Student: The target is a coiled coil domain-containing protein from Terasakiella.

Target sequence: MTHKETYIQKIKKQLDDLEFEIERLKDKAAQKRAQVHVEYSRQMMELNTKKEMLNKELEDLAIASEDAWEELKTGADNAWQDLKEAVERARNHYS

Starting minibinder sequence: SKREEYAKKIKEIFEEVKKESKDKFEFVKLFLEKLLDFIMEEQLKKHGFGEISLEKQKKFTEIFVDLYEHVKKGQIEEGYKKVAEDLIDVLVN

Modelled complex:
């Protein structure tokens, strides 16, 4: 497995783990829905947007040459960190 | 008009975030956050605490992902203008 392929698999596994937490937060938010309808929508849009940004980075990495992947890795790292931070904010909000 | 009011507010957000951000990744992060806050404020004014429809949520998500794609290409100004136009269309319809 190439370094690029190893990196992609690592991020995909991390995303799968985080998607489980995202689903748990959706359940908690639905329970509080009558109290925070607009904030729920805002957080879901943010989480979905950042998840799709990471997916776009992984798509770009999958087709990138070995010469180009280091710069794309930086973009993927940033997208992952942004998503992780957004999930942490949502977790703290619904705790 | 409502469109002109929204365009002015989004431009103010763009100029503030552009000044505050140190790179394109921070720009997208901050601009997304402030645009989401703007959408929330408009939702509260128009519909109170009602939930934003799933259809609108998807449209907003697609708009923000498109912004990200433009910014990755170094097209920050083009990305801002397209996002503003698309966002206003969703907000007024």
């Amino acid at each position: 497995m190439t370094h690029k392929e190893t990196y992609i698999q690592k991020i995909k596994k991390q995303l799968d783990d985080l998607e489980f937490e995202i689903e748990r937060l959706k359940d908690k938010a639905a329970q509080k829905r009558a109290q925070v309808h607009v904030e729920y929508s805002r957080q879901m849009m943010e989480l979905n947007t950042k998840k799709e940004m990471l997916n776009k980075e992984l798509e770009d990495l999958a087709i990138a040459s070995e010469d180009a992947w280091e710069e794309l890795k930086t973009g993927a790292d940033n997208a992952w960190q942004d998503l992780k931070e957004a999930v942490e904010r949502a977790r703290n909000h619904y705790s | 008009s409502k469109r002109e009011e929204y365009a002015k507010k989004i431009k103010e957000i763009f100029e503030e975030v552009k000044k505050e951000s140190k790179d394109k990744f921070e720009f997208v992060k901050l601009f997304l956050e402030k645009l989401l806050d703007f959408i929330m404020e408009e939702q509260l004014k128009k519909h109170g605490f009602g939930e934003i429809s799933l259809e609108k949520q998807k449209k907003f998500t697609e708009i923000f992902v498109d912004l990200y794609e433009h910014v990755k290409k170094g097209q920050i100004e083009e990305g801002y203008k397209k996002v503003a136009e698309d966002l206003i269309d969703v907000l007024v319809n």

All structures and binding effects here are computed predictions, not measurements.

The first candidate changes binder Gln57, which rests against target Ser41 and Met45, to Asn. How does it compare with the starting design, our baseline?

Tutor: It is predicted to bind about equally, so the baseline stays. Asn only grazes target Ser41, Met45 and Asn48, but keeping an amide may be enough.

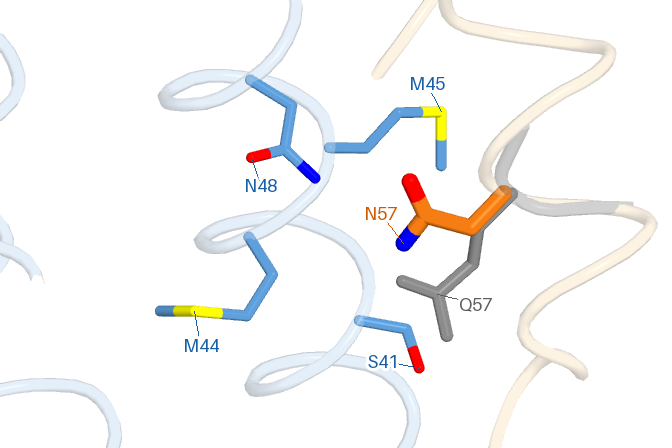
Gln57 to Asn near target Ser41, Met44, Met45 and Asn48, with the old side chain gray, the new one orange and target residues blue. Throughout, dashed lines are the polar contacts of just the one model drawn; the text counts only contacts that most of the models share.

Student: Binder Leu44 lies against target Val38. If we change it to Phe, does the binder hold on differently?

Tutor: Not really, in the prediction, so Leu stays. The ring barely reaches target Val38, and binder Gln43 loses its contact there. Extra bulk seems to offer nothing.

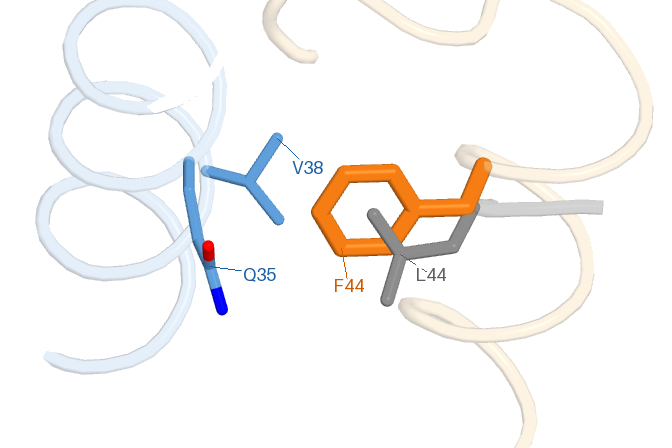
Leu44 to Phe near target Gln35 and Val38.

Student: Gly50, in a binder loop, brushes target His37 and Val38. Is Gly50 to Tyr better, worse or a tie?

Tutor: A predicted tie, so we keep Gly. Tyr only skims target Val38. Binder Phe49 replaces Gln43 against that valine, while binder Glu51 loses its salt bridge to target Arg33, so gains and losses may cancel.

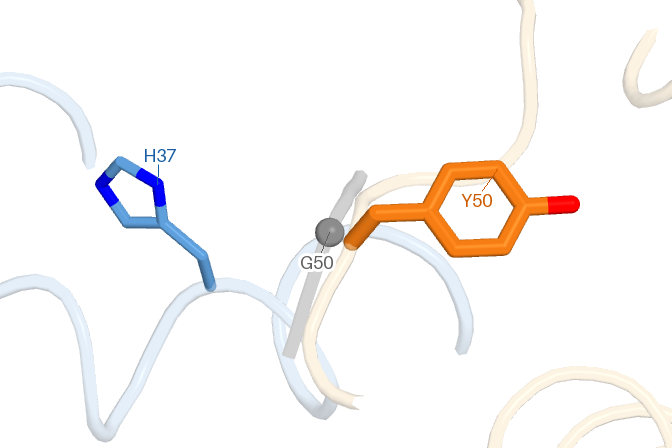
Gly50 to Tyr near target His37.

Student: Binder Phe60 packs against target Met45. Describe how Phe60 to Lys binds.

Tutor: More weakly than the baseline, by prediction, with no reliable placement on the target. A charged side chain is probably a poor partner for the greasy methionine.

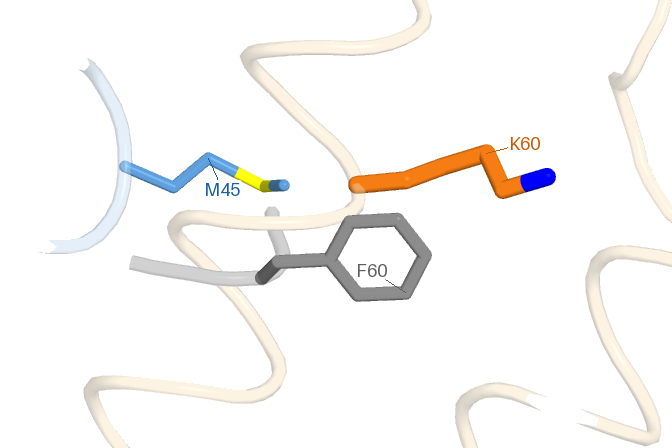
Phe60 to Lys, laid onto the baseline pose, near target Met45.

Student: Binder Phe25 touches target Thr74, Gly75 and Asn78, and Gln57 touches target Ser41 and Met45. Does combining Phe25 to His with Gln57 to Met alter the hold?

Tutor: Yes, the predicted hold weakens, so neither is kept. No dependable arrangement emerges, and this pair alone cannot tell us which change is responsible.

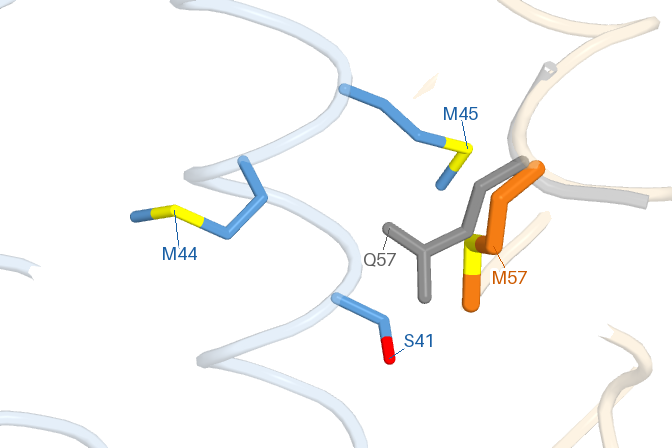
Gln57 to Met, laid onto the baseline pose, near target Ser41, Met44 and Met45.

Student: Binder Thr61 sits against target Asn48 and Thr49. How would you rate Thr61 to Val?

Tutor: Better in the prediction, and it becomes the baseline. Val packs against target Met45 and Asn48, though binder Gln43 leaves target Val38. Trading a hydroxyl for a methyl preserves the size and probably suits the nonpolar methionine.

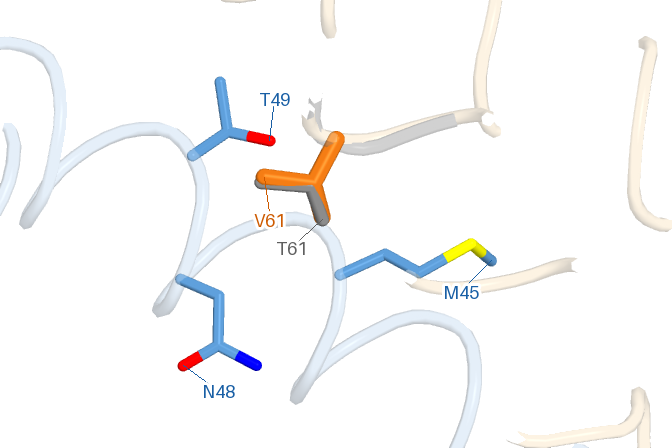
Thr61 to Val near target Met45, Asn48 and Thr49.

Student: In this baseline, binder Gln57 leans on target Met45. How does Gln57 to Ile compare?

Tutor: Its predicted binding is far weaker, with no trustworthy pose. Since Asn was tolerated, the site may need a polar group for nearby target Ser41, or may have no room for a branch so near the backbone.

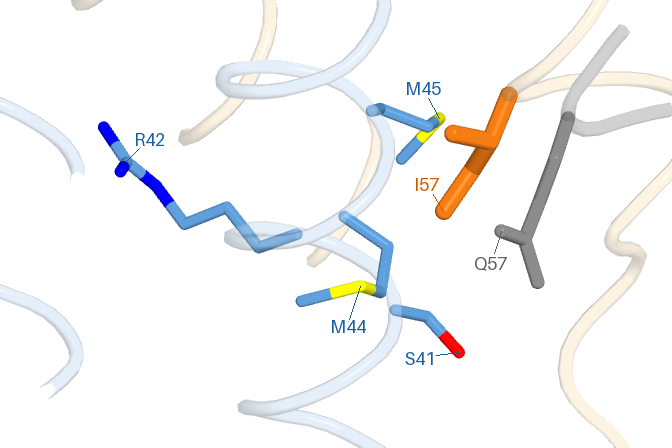
Gln57 to Ile, laid onto the baseline pose, near target Ser41, Arg42, Met44 and Met45.

Student: Binder Lys29 forms a salt bridge with target Glu85. Does Lys29 to Asp affect the grip?

Tutor: Yes, it is expected to loosen, and the binder's placement becomes uncertain. Reversing the charge likely turns attraction into repulsion beside target Asp82 and Glu85.

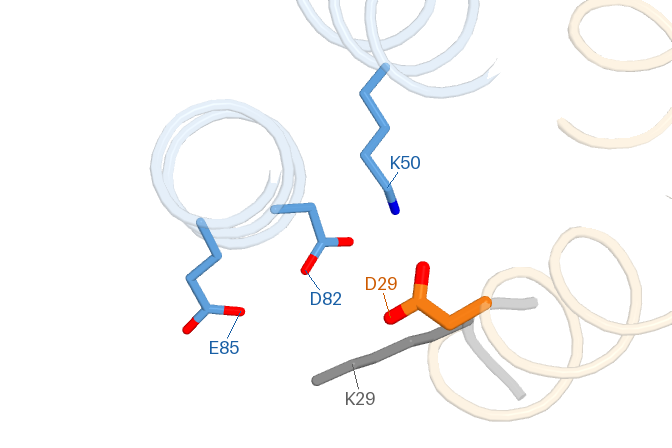
Lys29 to Asp near target Lys50, Asp82 and Glu85.

Student: Binder Tyr68 lies against target Met53 and Glu57 and hydrogen bonds to that glutamate. What is the verdict on Tyr68 to Val?

Tutor: Worse, as modelled. Val keeps target Met53, but both it and binder Lys72 lack the former packing against target Glu57. It is probably too short, and it cannot supply the hydrogen bond.

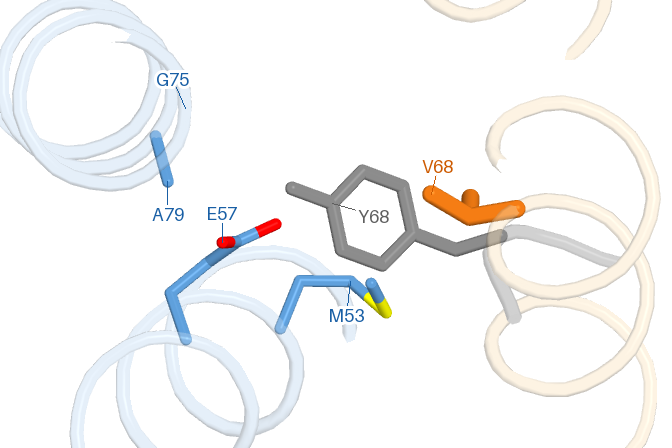
Tyr68 to Val near target Met53, Glu57, Gly75 and Ala79.

Student: Binder Asp37 makes a salt bridge with target Arg42. Describe the binding with Asp37 to Thr.

Tutor: It is predicted to match the baseline, which stays. Thr makes no lasting target contact, and binder Glu33 and Leu36 also let go of target Arg42. The salt bridge appears dispensable, perhaps because water competes for exposed charges.

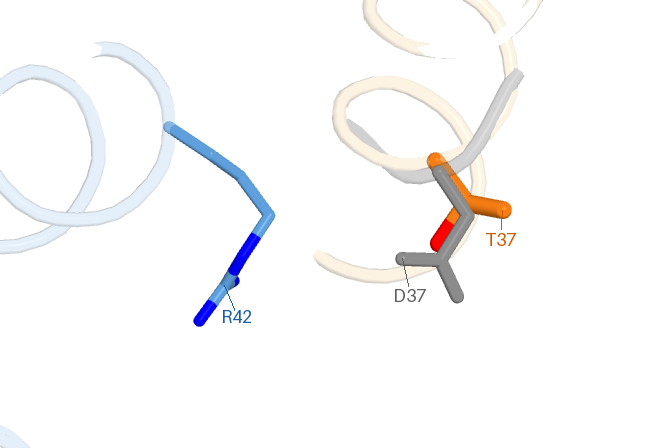
Asp37 to Thr near target Arg42.

Student: Binder Val65 touches target Thr49, Glu52 and Lys56, while Tyr68 has its contacts with target Met53 and Glu57. Does Val65 to Ser plus Tyr68 to His change the hold?

Tutor: Yes, the computed hold slips. His retains the tyrosine's contacts, hydrogen bond included, but Ser only grazes target Glu52 and Lys56. Binder Val61 leaves target Met45, and binder Glu69 approaches the like-charged target Asp60. Thinner packing could explain it, though neither change is tested alone.

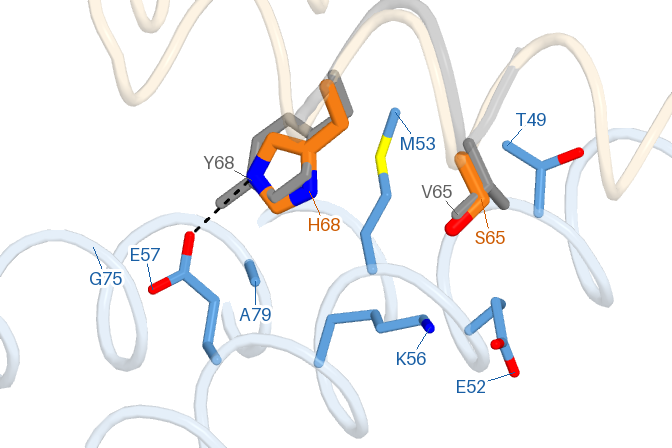
Val65 to Ser and Tyr68 to His near target Thr49, Glu52, Met53, Lys56 and Glu57.

Student: Binder Val61 rests on target Met45 and Asn48. Is Val61 to Tyr better, worse or level?

Tutor: Predicted worse. Tyr lies against target Asn48, Thr49 and Glu52 and gives up Met45. Taken with the Thr result, this suggests a preference for a compact nonpolar group beside the methionine.

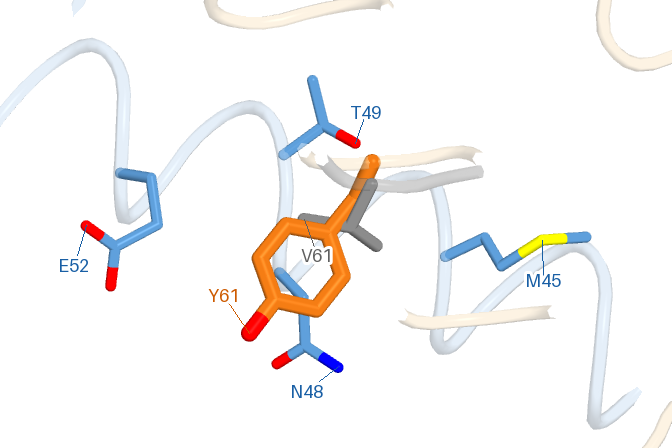
Val61 to Tyr near target Met45, Asn48, Thr49 and Glu52.

Student: Binder Phe64 contacts target Thr49. How does Phe64 to Asp bind relative to the baseline?

Tutor: More weakly, the prediction says, and without a convincing pose. Replacing a large ring with a small acid may bury a charge or disturb the binder's own packing.

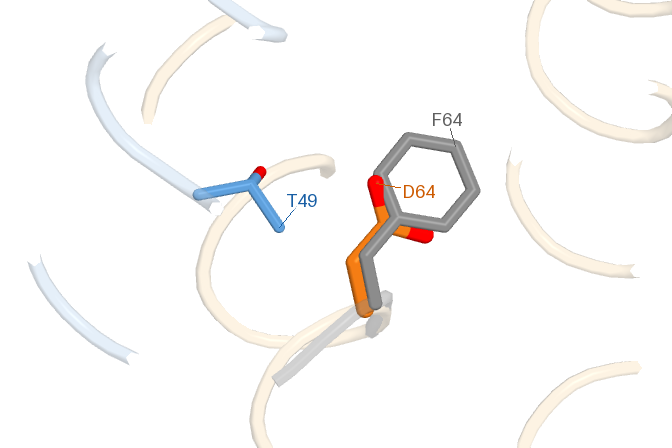
Phe64 to Asp near target Thr49.

Student: Back at binder Gln57, against target Met45, does Gln57 to Gly make a difference?

Tutor: Yes, a large predicted loss of hold, with no settled placement. Gly removes the side chain and tends to destabilize helices. With Ile also faring badly and Asn tolerated, an amide seems to matter here.

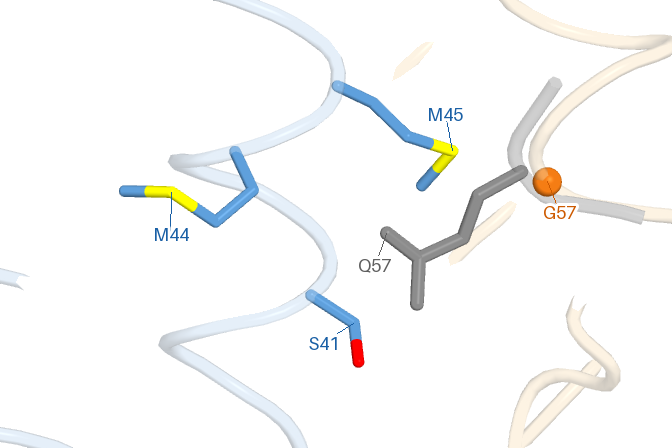
Gln57 to Gly, laid onto the baseline pose, near target Ser41, Met44 and Met45.

Student: Binder Gly50 now just brushes target Val38. How do you rate Gly50 to Lys?

Tutor: Better by prediction, so it joins Val61 in the baseline. Lys hardly touches target His37 and Val38, but binder Phe49 gains a backbone-to-backbone hydrogen bond with that valine. The loop may settle differently, although these contacts don't explain why Lys helps where Tyr did not.

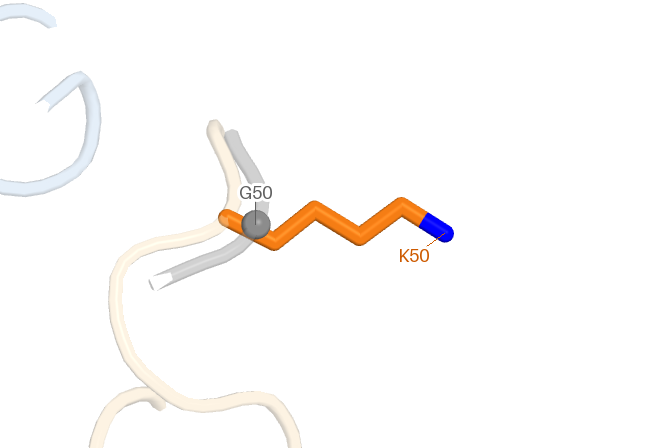
Gly50 to Lys, with no target residue close enough to be drawn.

Student: Binder Phe25 sits on target Gly75 and Asn78. Describe how Phe25 to His binds on its own.

Tutor: Far more weakly than the baseline, as computed, and its position on the target is unresolved. The smaller, more polar ring may cover this patch less well in this design.

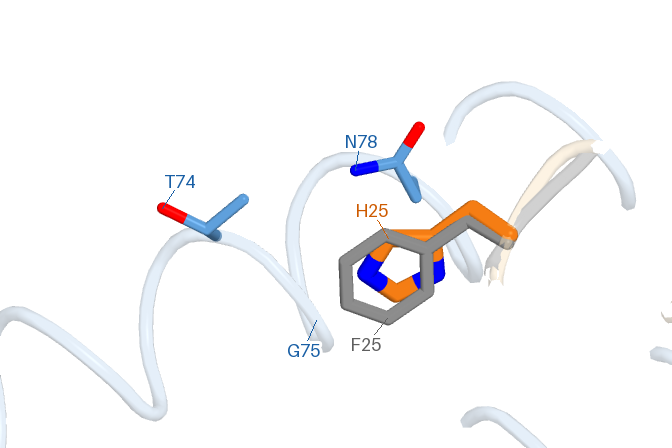
Phe25 to His, laid onto the baseline pose, near target Thr74, Gly75 and Asn78.

Student: Binder Leu36 packs against target Arg42, Met45 and Glu46. With Leu36 to Tyr, does the binder hold differently?

Tutor: Yes, it is predicted to lose hold. Tyr keeps those contacts and adds hydrogen bonds to target Thr49 and the backbone of Met45. However, binder Val28 leaves target Met53, and binder Leu32 leaves target Thr49 and Lys50. The larger ring may wedge the helices apart.

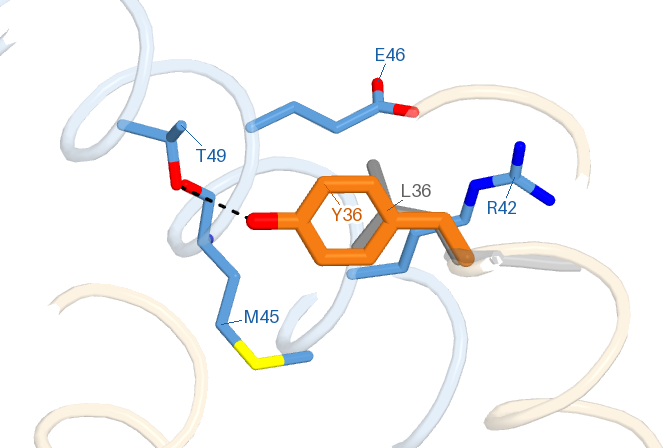
Leu36 to Tyr near target Arg42, Met45, Glu46 and Thr49.

Student: Binder Phe25 still rests on target Gly75 and Asn78, and Phe49 bonds through its backbone to target Val38. Is Phe25 to His with Phe49 to Asp better, worse or a tie?

Tutor: Better in the prediction, and both enter the baseline. His25 packs against target Asn78 and Asp82 and hydrogen bonds to the aspartate, which also gains a salt bridge from binder Lys29. Asp49 touches target His37 and hydrogen bonds to the backbone of target Val38, while binder Phe64 leaves target Thr49.

His25 alone was much worse on the same baseline, so Asp49 appears to rescue it, perhaps by shifting how the binder sits. Without testing Asp49 alone, we cannot say whether His25 adds anything.

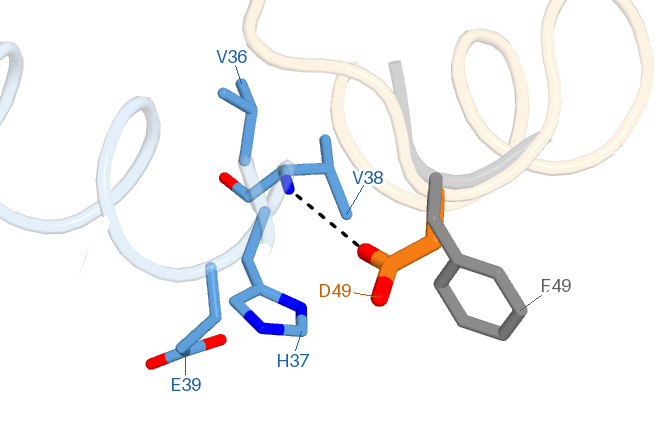
Phe49 to Asp near target Val36, His37, Val38 and Glu39.

Student: Binder Leu32 lies against target Thr49 and Lys50. How does Leu32 to Gln compare?

Tutor: It is predicted to bind far more tightly and becomes the baseline. Gln hydrogen bonds to target Lys50, whose charged tip probably prefers an amide to a hydrocarbon. Binder Glu51 gains a backbone hydrogen bond with target Val36 while leaving Tyr40, binder Val65 packs against target Thr49, and binder Glu33 loses its hydrogen bond to target Arg42. Those shifts may contribute too.

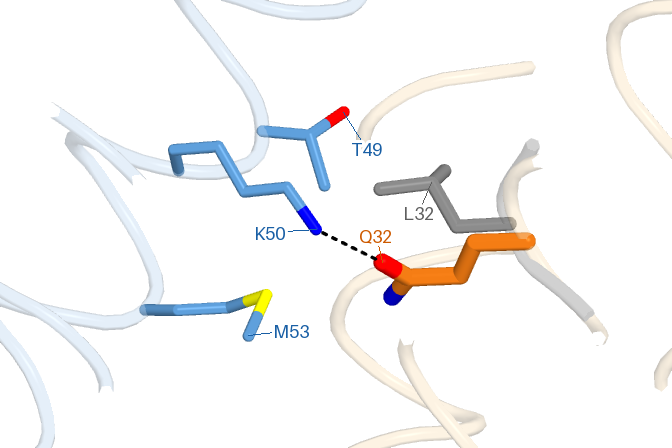
Leu32 to Gln near target Thr49, Lys50 and Met53.

Student: Which design is best overall?

Tutor: This one, carrying Phe25 to His, Leu32 to Gln, Phe49 to Asp, Gly50 to Lys and Thr61 to Val. Its interface is confidently modelled, and its predicted binding is far better than the starting design's.

Final sequence: SKREEYAKKIKEIFEEVKKESKDKHEFVKLFQEKLLDFIMEEQLKKHGDKEISLEKQKKFVEIFVDLYEHVKKGQIEEGYKKVAEDLIDVLVN

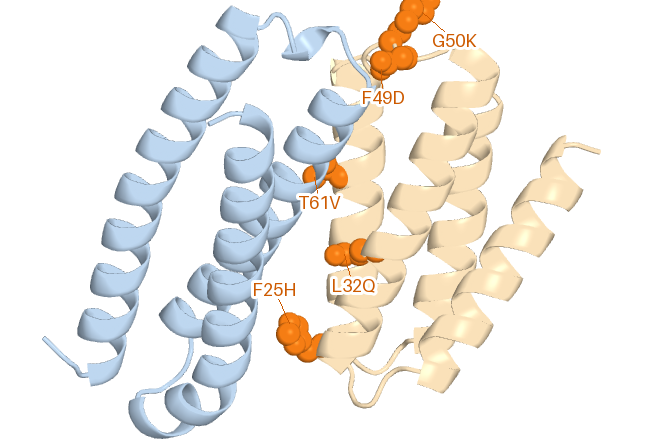
The whole final complex, with the target pale blue, the binder pale orange and side chains that differ from the start as orange spheres.

Student: What does this target want from a binder?

Tutor: The predictions favor well-fitted nonpolar side chains around target Met45: Leu at binder position 36, Phe at 60 and Val at 61. Phe64 is also worth keeping, possibly for the binder's own structure.

Around that patch, they favor polar partners. Binder Gln57 hydrogen bonds to target Ser41, and Asn is tolerated there. Binder Gln32 meets target Lys50, binder Lys29 pairs with target Asp82 and Glu85, and binder Tyr68 reaches both Met53 and Glu57 on the target. In the binder loop beside target Val36 to Val38, they favor Lys50 and Asp49, the latter tested only with His25.

They argue against Tyr at binder positions 36 or 61, Lys at 60, Asp at 29 or 64, Ile or Gly at 57, Val at 68, Ser65 combined with His68, and His25 without Asp49. Positions 37 and 44 look more forgiving. Extra hydrogen bonds do not guarantee better predicted binding when neighboring packing is lost.